Interviewer: The target is response regulator rcp1 from Bacteroidota: MNKNGAIVVVEDDIDDQEMFKDVFSELNYKNEIIFCSDGQQALNYLTATAAEPFIVFSDINMPNLNGIELRKQIHENENIRIKTIPYLFFTTSAEHDAVVEAYSKSIQGFFIKPSSYNDLKDVLKTIIEYWQKCESPIYVK

The starting minibinder is: SKDLREILQLAAEYMPMLAKVIYKLSGSEKLKELHEEIVELIKNGEYEKAIEKMYEAVEHTDEEIKEYFMKSLKFLEEEIKELMEEIKKEQ

This is the structural model for those sequences.
Amino acid sequence: MNKNGAIVVVEDDIDDQEMFKDVFSELNYKNEIIFCSDGQQALNYLTATAAEPFIVFSDINMPNLNGIELRKQIHENENIRIKTIPYLFFTTSAEHDAVVEAYSKSIQGFFIKPSSYNDLKDVLKTIIEYWQKCESPIYVK
Amino acid sequence: SKDLREILQLAAEYMPMLAKVIYKLSGSEKLKELHEEIVELIKNGEYEKAIEKMYEAVEHTDEEIKEYFMKSLKFLEEEIKELMEEIKKEQ
């Protein structure tokens, strides 16, 4: 796990991207913040990057490779490094049944996408600080 | 394999993370206690007991939030059990 690696945000909605930017600016993390507007951009970044990302936050509903397919392609990748990055998915309530069926075969957590700035900030801060303090031997050899 | 154990360990770490998010959103002292128990169970590799405690934690959340965390937890449970089963097959 690269705790100094990029925070990757996969989000197609420009207004939601701006909300993430404002939250991360307020939280003032030193990590580089990388925005991808669809799953294909995210997959291309994750497979081409020389530096391991710290964490991925992804919307589920996106054009050109949704979050479910993104995680599935990551799970099927031979590179263990990209499989051991934390992936956190945000969803709306409208997709409950389809999302449950799709996710029964992969490793990931769900969150309701908070509509308020303060709730989004609190959730993102909690998740990031958890993984920053995690002393898991994920990369121990 | 060593890779499967590392993937299982990452999957297991989602449980204490989720429990902390649930605790922070509700502020309940009961959820703080459950979070601390889950952290300890994961440290000891007691994943099935941690799953039981996670279901208890989700039951203490608001009904709308409960549904989302229940689905996240069901997903994690299935992945953890599959990974544990795959590791047994390699032994």

Designer: All structures and binding effects here are computed predictions, not measurements.

Interviewer: What does A11→S + P16→S + L76→P do? In binder helix 1, P16 rests against target Y130; A11 and helix 4's L76 have no stable contact.

Designer: It is far inferior to the start by the score, with no reliable binding pose. Losing the Y130 contact or distorting helix 4 with proline could be responsible.

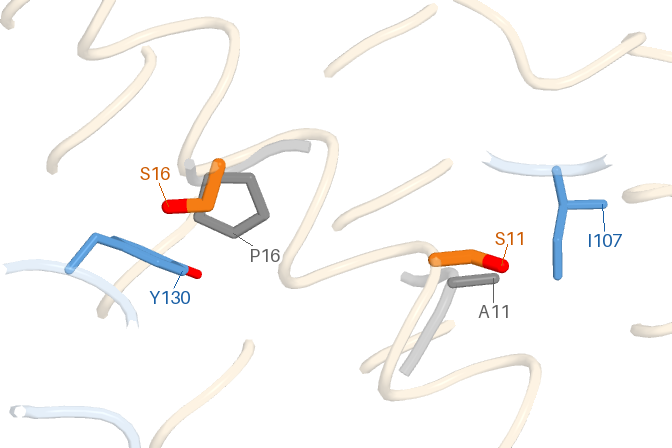
P16→S and A11→S near target I107 and Y130, with old side chains gray, new ones orange and target residues blue. Only one of the repeated predictions is pictured each time, with dashes for its possible hydrogen bonds; a bond that most other predictions lack is treated as absent in the text.

Interviewer: And Q9→E + E67→D + F75→Y? Q9, in helix 1, meets target P137. In helix 4, E67 has no lasting partner and F75 lies against target I107 and Q108.

Designer: Predicted binding is about unchanged, so the start remains the parent. The pose shifts: Y75 grazes target I138, and neither new acid holds a contact. That doesn't explain the tie.

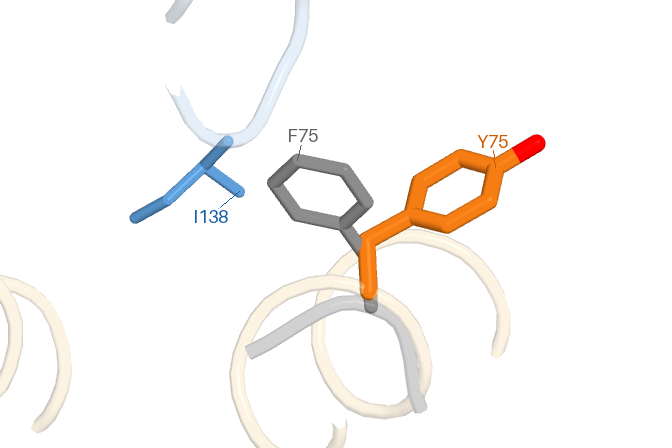
F75→Y near target I138, with the old binder overlaid on the new pose.

Interviewer: What about Q9→L + P16→D + E79→I? Q9 and P16 touch target P137 and Y130, while helix 4's E79 brushes target I107.

Designer: This design is predicted to bind far more weakly, and its placement is uncertain. An acid may be a poor partner for the Y130 ring, though no substitution is isolated.

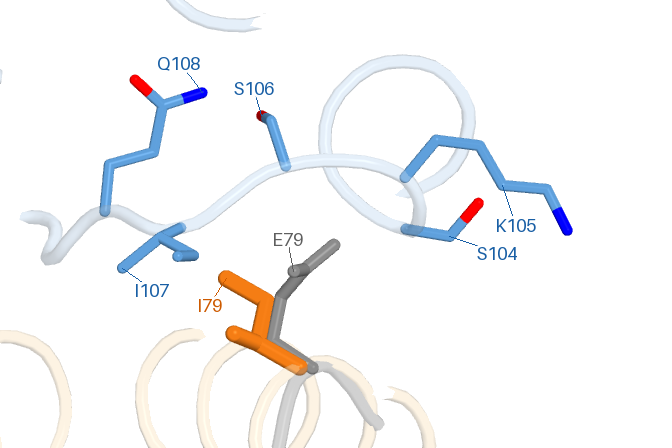
E79→I overlaid on the parent's pose, near target S104 through Q108.

Interviewer: Take E13→M + M17→V + E78→Q. In helix 1, E13 hydrogen-bonds to target Y130 and touches W131, C134 and S136; M17 sits among target L88, I127, Y130 and W131. Helix 4's E78 has no steady partner.

Designer: By the score it is inferior, and no dependable pose emerges. Valine probably cannot reach as far into that hydrophobic patch, and methionine at 13 gives up a polar tip.

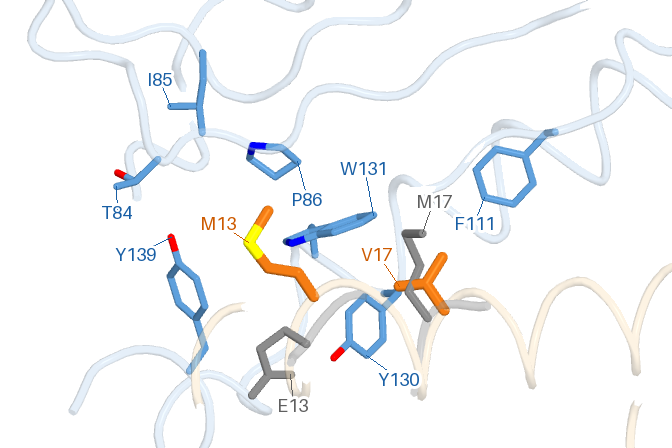
E13→M and M17→V near target P86, F111, Y130 and W131.

Interviewer: How about D3→Y + E13→I + L18→F, all in helix 1? D3 touches target I80, E13 bonds to target Y130, and L18 skims target F110 and F111.

Designer: Much weaker binding is predicted, without a settled pose. Isoleucine's side chain cannot hydrogen-bond, and the added rings might crowd the interface.

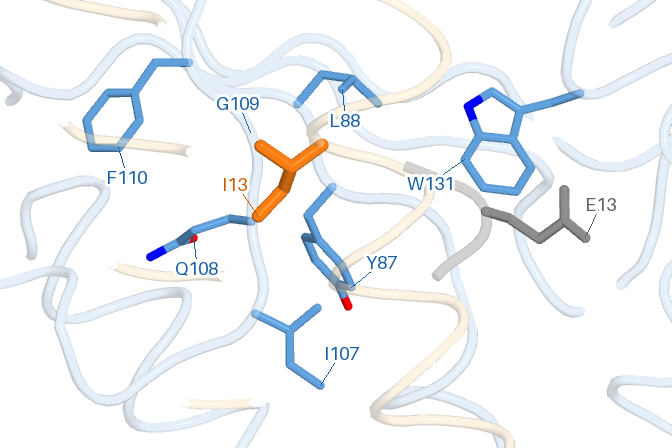
E13→I overlaid on the parent's pose, with target Y87, Q108, F110 and W131.

Interviewer: In helix 4, what of E64→R + Y68→Q + F75→A? E64 has no regular contact, Y68 grazes target H96, and F75 meets target I107 and Q108.

Designer: The score is about level, and the parent stays. In a different pose, R64 forms a salt bridge with target D97 and touches V100. Q68 brushes target Y103 and S104, and A75 target I138. The new charge pair may offset the lost rings.

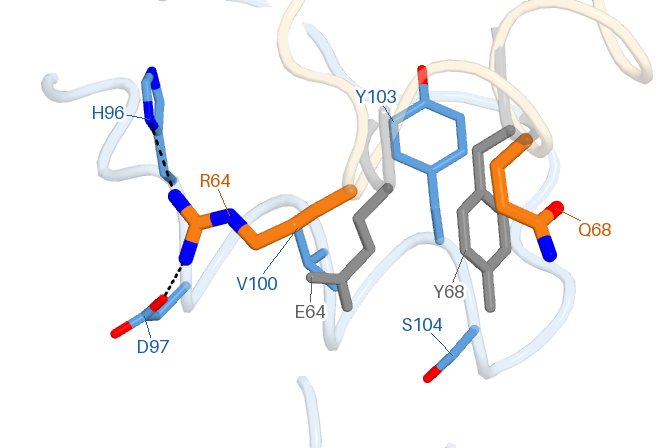
Y68→Q and E64→R near target H96, D97, V100, Y103 and S104, with the old binder overlaid on the new pose.

Interviewer: And E6→M + Q9→S + Y68→E? Helix 1's E6 touches target I138, Q9 touches target P137, and Y68 only just reaches target H96.

Designer: It is predicted to bind more tightly and becomes the parent. M6 now meets target T84, S9 meets target I138, and E68 hydrogen-bonds to target H96. Binder K71 also gains a salt bridge to target D97. These polar links plausibly secure helix 4, though the substitutions share the credit.

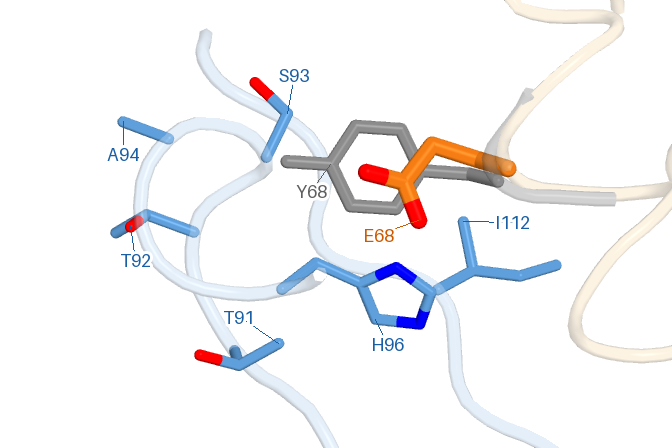
Y68→E near target S93, A94, H96 and I112.

Interviewer: From that parent, what does M17→I + L76→Q + E79→S do? M17 contacts target L88, F110, I127, Y130 and W131. L76 has no stable partner, and E79 leans on target Q108.

Designer: The design is far inferior by the score and cannot be placed reliably. Like valine, isoleucine branches near the backbone, so it may fit where flexible methionine sits only poorly. Serine might also fall short of Q108.

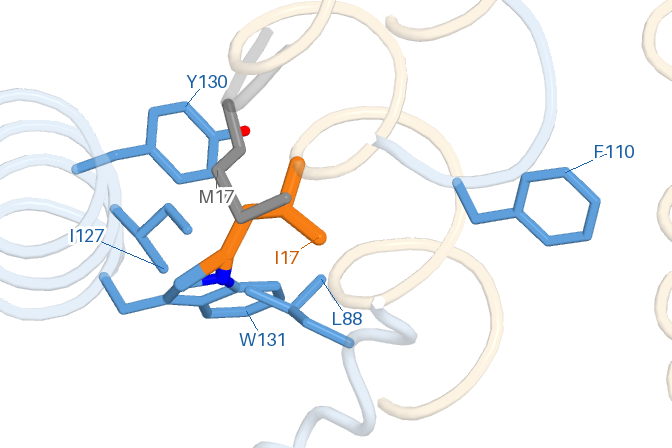
M17→I among target L88, F110, I127, Y130 and W131.

Interviewer: Consider L10→I + S72→K + E79→D. Helix 1's L10 nestles against target T84, P86 and W131. Helix 4's S72 touches target F110 and hydrogen-bonds to the F111 backbone, while E79 meets target Q108.

Designer: Predicted binding is far weaker, with no trustworthy pose. Lysine may be too long for a position so near the target's backbone, though the subtler changes could matter too.

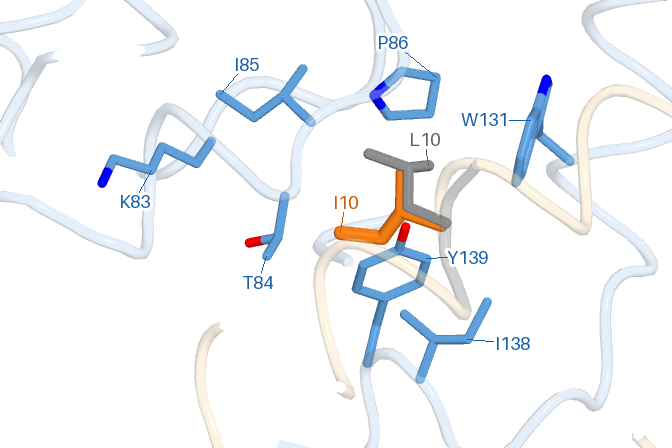
L10→I overlaid on the parent's pose, near target T84, I85, P86 and W131.

Interviewer: What about L10→Y + F69→H + L76→M? L10 touches target T84, P86 and W131, helix 4's F69 touches target I112, and L76 has no steady contact.

Designer: This one is inferior by the score. Y10 keeps target T84 and W131 and adds M1 and I138, but loses P86. H69 merely brushes target F111, M76 reaches target I107, and binder E68 gains target A94. The new contacts apparently don't compensate for the lost ones.

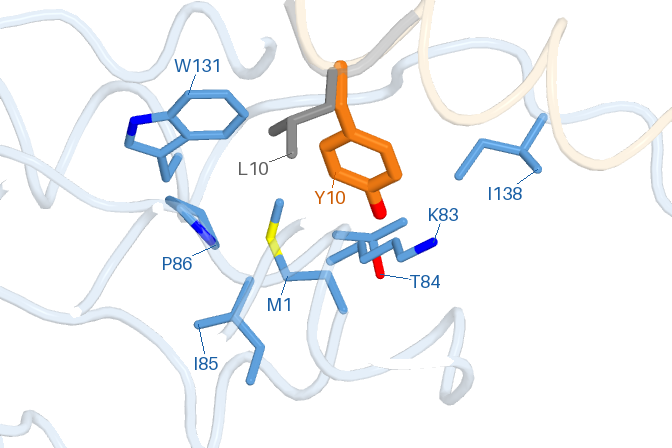
L10→Y near target M1, T84, P86, W131 and I138.

Interviewer: And L10→F + Y14→D + L18→V, along helix 1? L10 has those same partners, Y14 hydrogen-bonds to the target's Y87 backbone and lies against W131, and L18 meets target F110.

Designer: It is expected to bind far more weakly, and its pose is unresolved. Aspartate probably cannot span the distance to Y87 and would put charge beside a hydrophobic surface.

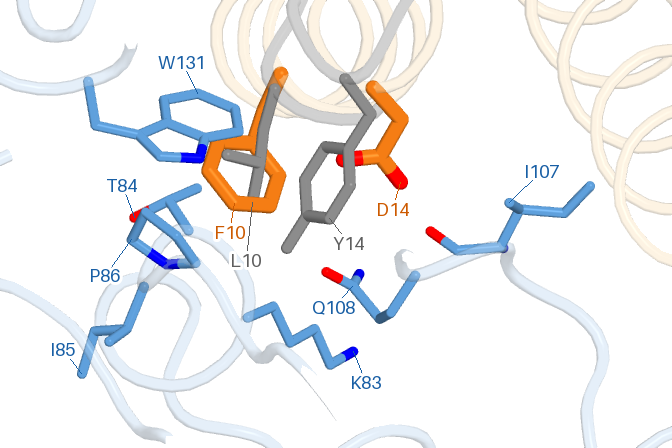
L10→F and Y14→D near target T84, P86, Q108 and W131.

Interviewer: How does E68→L + E79→R + E82→R fare in helix 4? E68 bonds to target H96, E79 touches target Q108, and E82 has no lasting contact.

Designer: By the score it is far inferior, with no credible placement. Leucine cannot keep the hydrogen bond, and the arginines may be repelled by target R71 and K105.

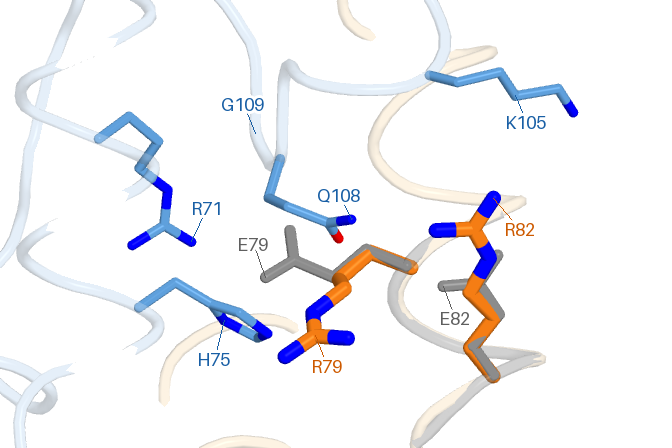
E79→R and E82→R overlaid on the parent's pose, near target R71, H75, K105 and Q108.

Interviewer: What of E67→P + F75→M + E79→N? E67 has no stable partner, F75 now rests on target V100 and S104, and E79 on target Q108.

Designer: The prediction is much weaker binding and an uncertain pose. Position 75 tolerated changes in earlier designs, so I suspect the proline or the lost acid at 79.

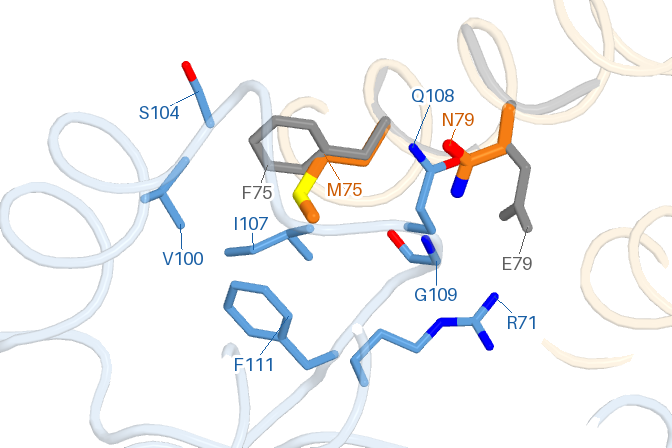
F75→M and E79→N overlaid on the parent's pose, near target R71, V100, S104 and Q108.

Interviewer: And E68→G + E78→S + E79→G? These glutamates respectively bond to target H96, graze K105 and touch Q108.

Designer: That design is far inferior by the score and finds no clear pose. The glycines remove contacting side chains and probably loosen helix 4.

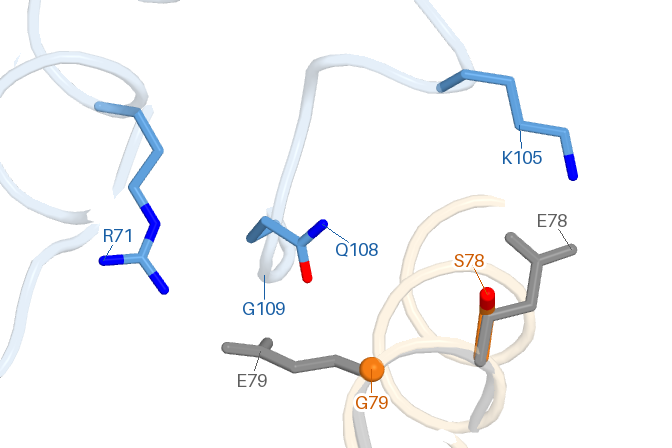
E79→G and E78→S overlaid on the parent's pose, near target R71, K105, Q108 and G109.

Interviewer: Take D3→E + P16→F + S72→V. D3 meets target I80, P16 meets target Y130, and S72 bonds to the target's F111 backbone.

Designer: Binding is predicted to be far weaker, with no dependable placement. Valine lacks serine's hydroxyl for hydrogen bonding, and phenylalanine may be too bulky against Y130.

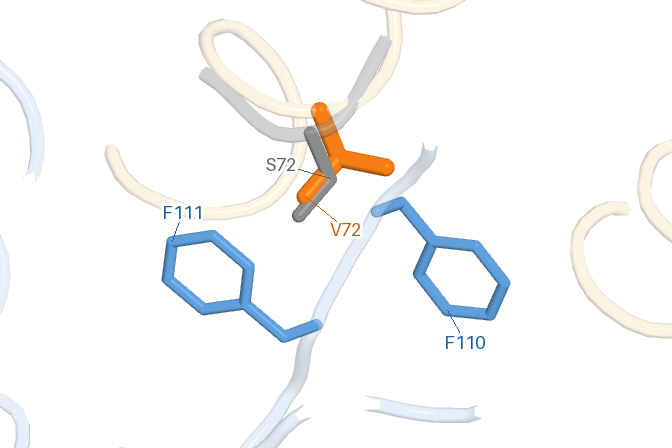
S72→V overlaid on the parent's pose, beside target F110 and F111.

Interviewer: What about L10→H + K71→P + S72→T? L10 touches target T84, P86 and W131, helix 4's K71 pairs with target D97, and S72 bonds to the target's F111 backbone.

Designer: It is far superior by the score and becomes the parent. H10 keeps leucine's partners and adds a hydrogen bond to the target's I85 backbone. P71 trades the salt bridge for target V100. T72 touches target G109 and bonds to the F110 backbone.

Elsewhere, binder E68 bonds to the target's I112 backbone, F69 gains target F111, F75 swaps target S104 for S106, and M6 loses target T84. The backbone bonds may drive the gain, since histidine offers a compact polar ring and threonine retains a hydroxyl, but no substitution is tested alone.

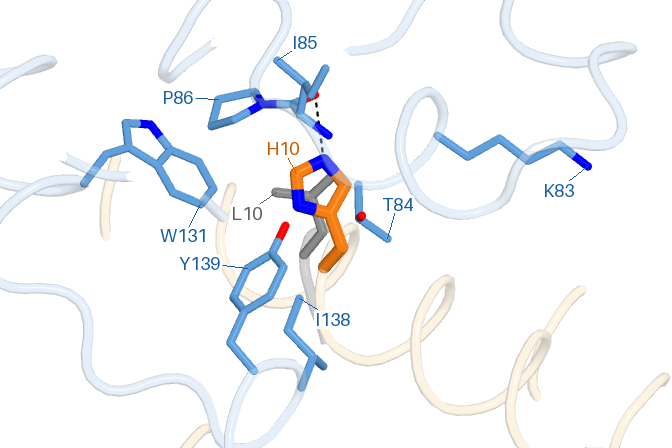
L10→H near target T84, I85, P86 and W131.

Interviewer: From there, what does E13→D + E68→P + E79→M do? E13 bonds to target Y130 and touches W131 and C134. E68 bonds to the target's I112 backbone, and E79 now forms a salt bridge with target R71.

Designer: It is predicted to bind far more weakly, without a reliable pose. Shortening one acid and removing the others likely disrupts polar links on both helices.

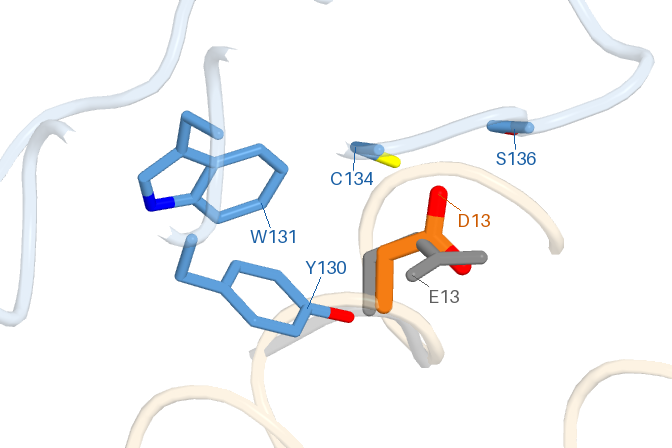
E13→D overlaid on the parent's pose, near target Y130, W131, C134 and S136.

Interviewer: And S9→Y + E13→D + P16→G? S9 touches target I138, while E13 and P16 both engage target Y130.

Designer: The design is far inferior by the score, and its placement is unclear. Aspartate keeps the charge, so reach may matter at 13, but glycine could equally weaken the grip on Y130.

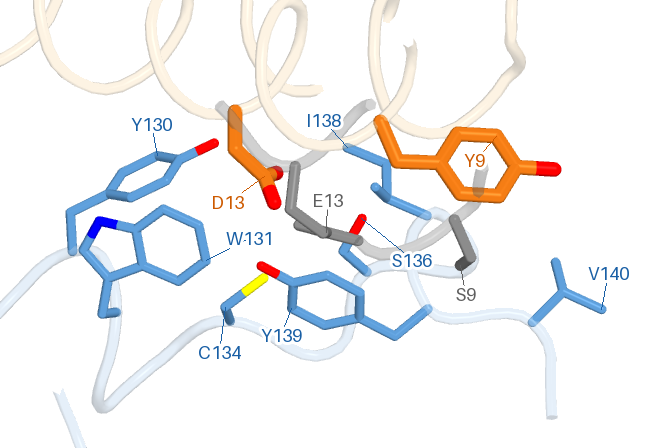
E13→D and S9→Y near target Y130, W131, C134 and I138.

Interviewer: How about E13→R + V21→L + E67→Y? E13 bonds to target Y130, helix 1's V21 touches target F111 and T126, and E67 skims target H96.

Designer: Tighter binding is predicted, so these substitutions are kept. R13 loses one hydrogen bond to target Y130 but retains the backbone one, still touches W131 and C134, and adds a bond to the E135 backbone. L21 extends to target V123 and I127. Y67 lies against target H96 and D97, hydrogen-bonding to both. Binder T72 and F75 gain contact with target F110, while F75 loses Q108. The larger side chains probably reach surface that was left uncovered, though their separate contributions are unknown.

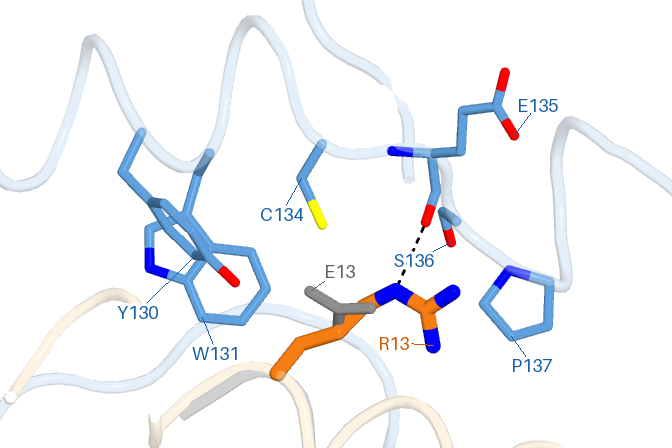
E13→R near target Y130, W131, C134 and E135.

Interviewer: Which design is best overall?

Designer: That one, which is far superior to the start by the score and has a confidently modeled interface. It carries E6→M + Q9→S + L10→H + E13→R + V21→L + E67→Y + Y68→E + K71→P + S72→T: SKDLRMILSHAARYMPMLAKLIYKLSGSEKLKELHEEIVELIKNGEYEKAIEKMYEAVEHTDEEIKYEFMPTLKFLEEEIKELMEEIKKEQ

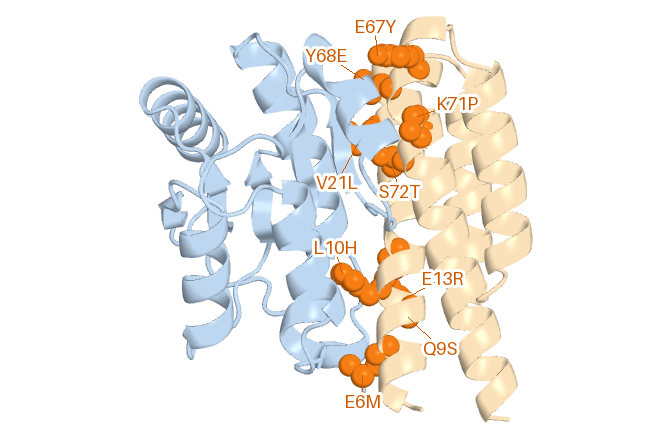
The final complex, with the target pale blue, the binder pale orange and side chains differing from the start as orange spheres.

Interviewer: What does this target want from a binder?

Designer: The predictions favor two helices that cover hydrophobic surface and hydrogen-bond to exposed target backbone. On binder helix 1, that means flexible methionine at 17 and leucine at 21 against target F111 and I127, and proline at 16 beside target Y130. Histidine at 10 and tyrosine at 14 bond to the backbone of target I85 and Y87. Position 13 seems to suit a long polar side chain of either charge.

On helix 4, they favor tyrosine at 67 by target H96 and D97, glutamate at 68 by target I112, a small hydroxyl residue at 72 by target F110, and glutamate at 79 by target R71 and Q108. Proline at 71 and phenylalanine at 75 cover target V100 and F110.

They disfavor replacing binder P16, Y14 or E79, branching at 17, aspartate or hydrophobic residues at 13, larger rings at 10, lysine or valine at 72, and proline at 67, 68 or 76. Because substitutions always come in groups, each preference remains an inference.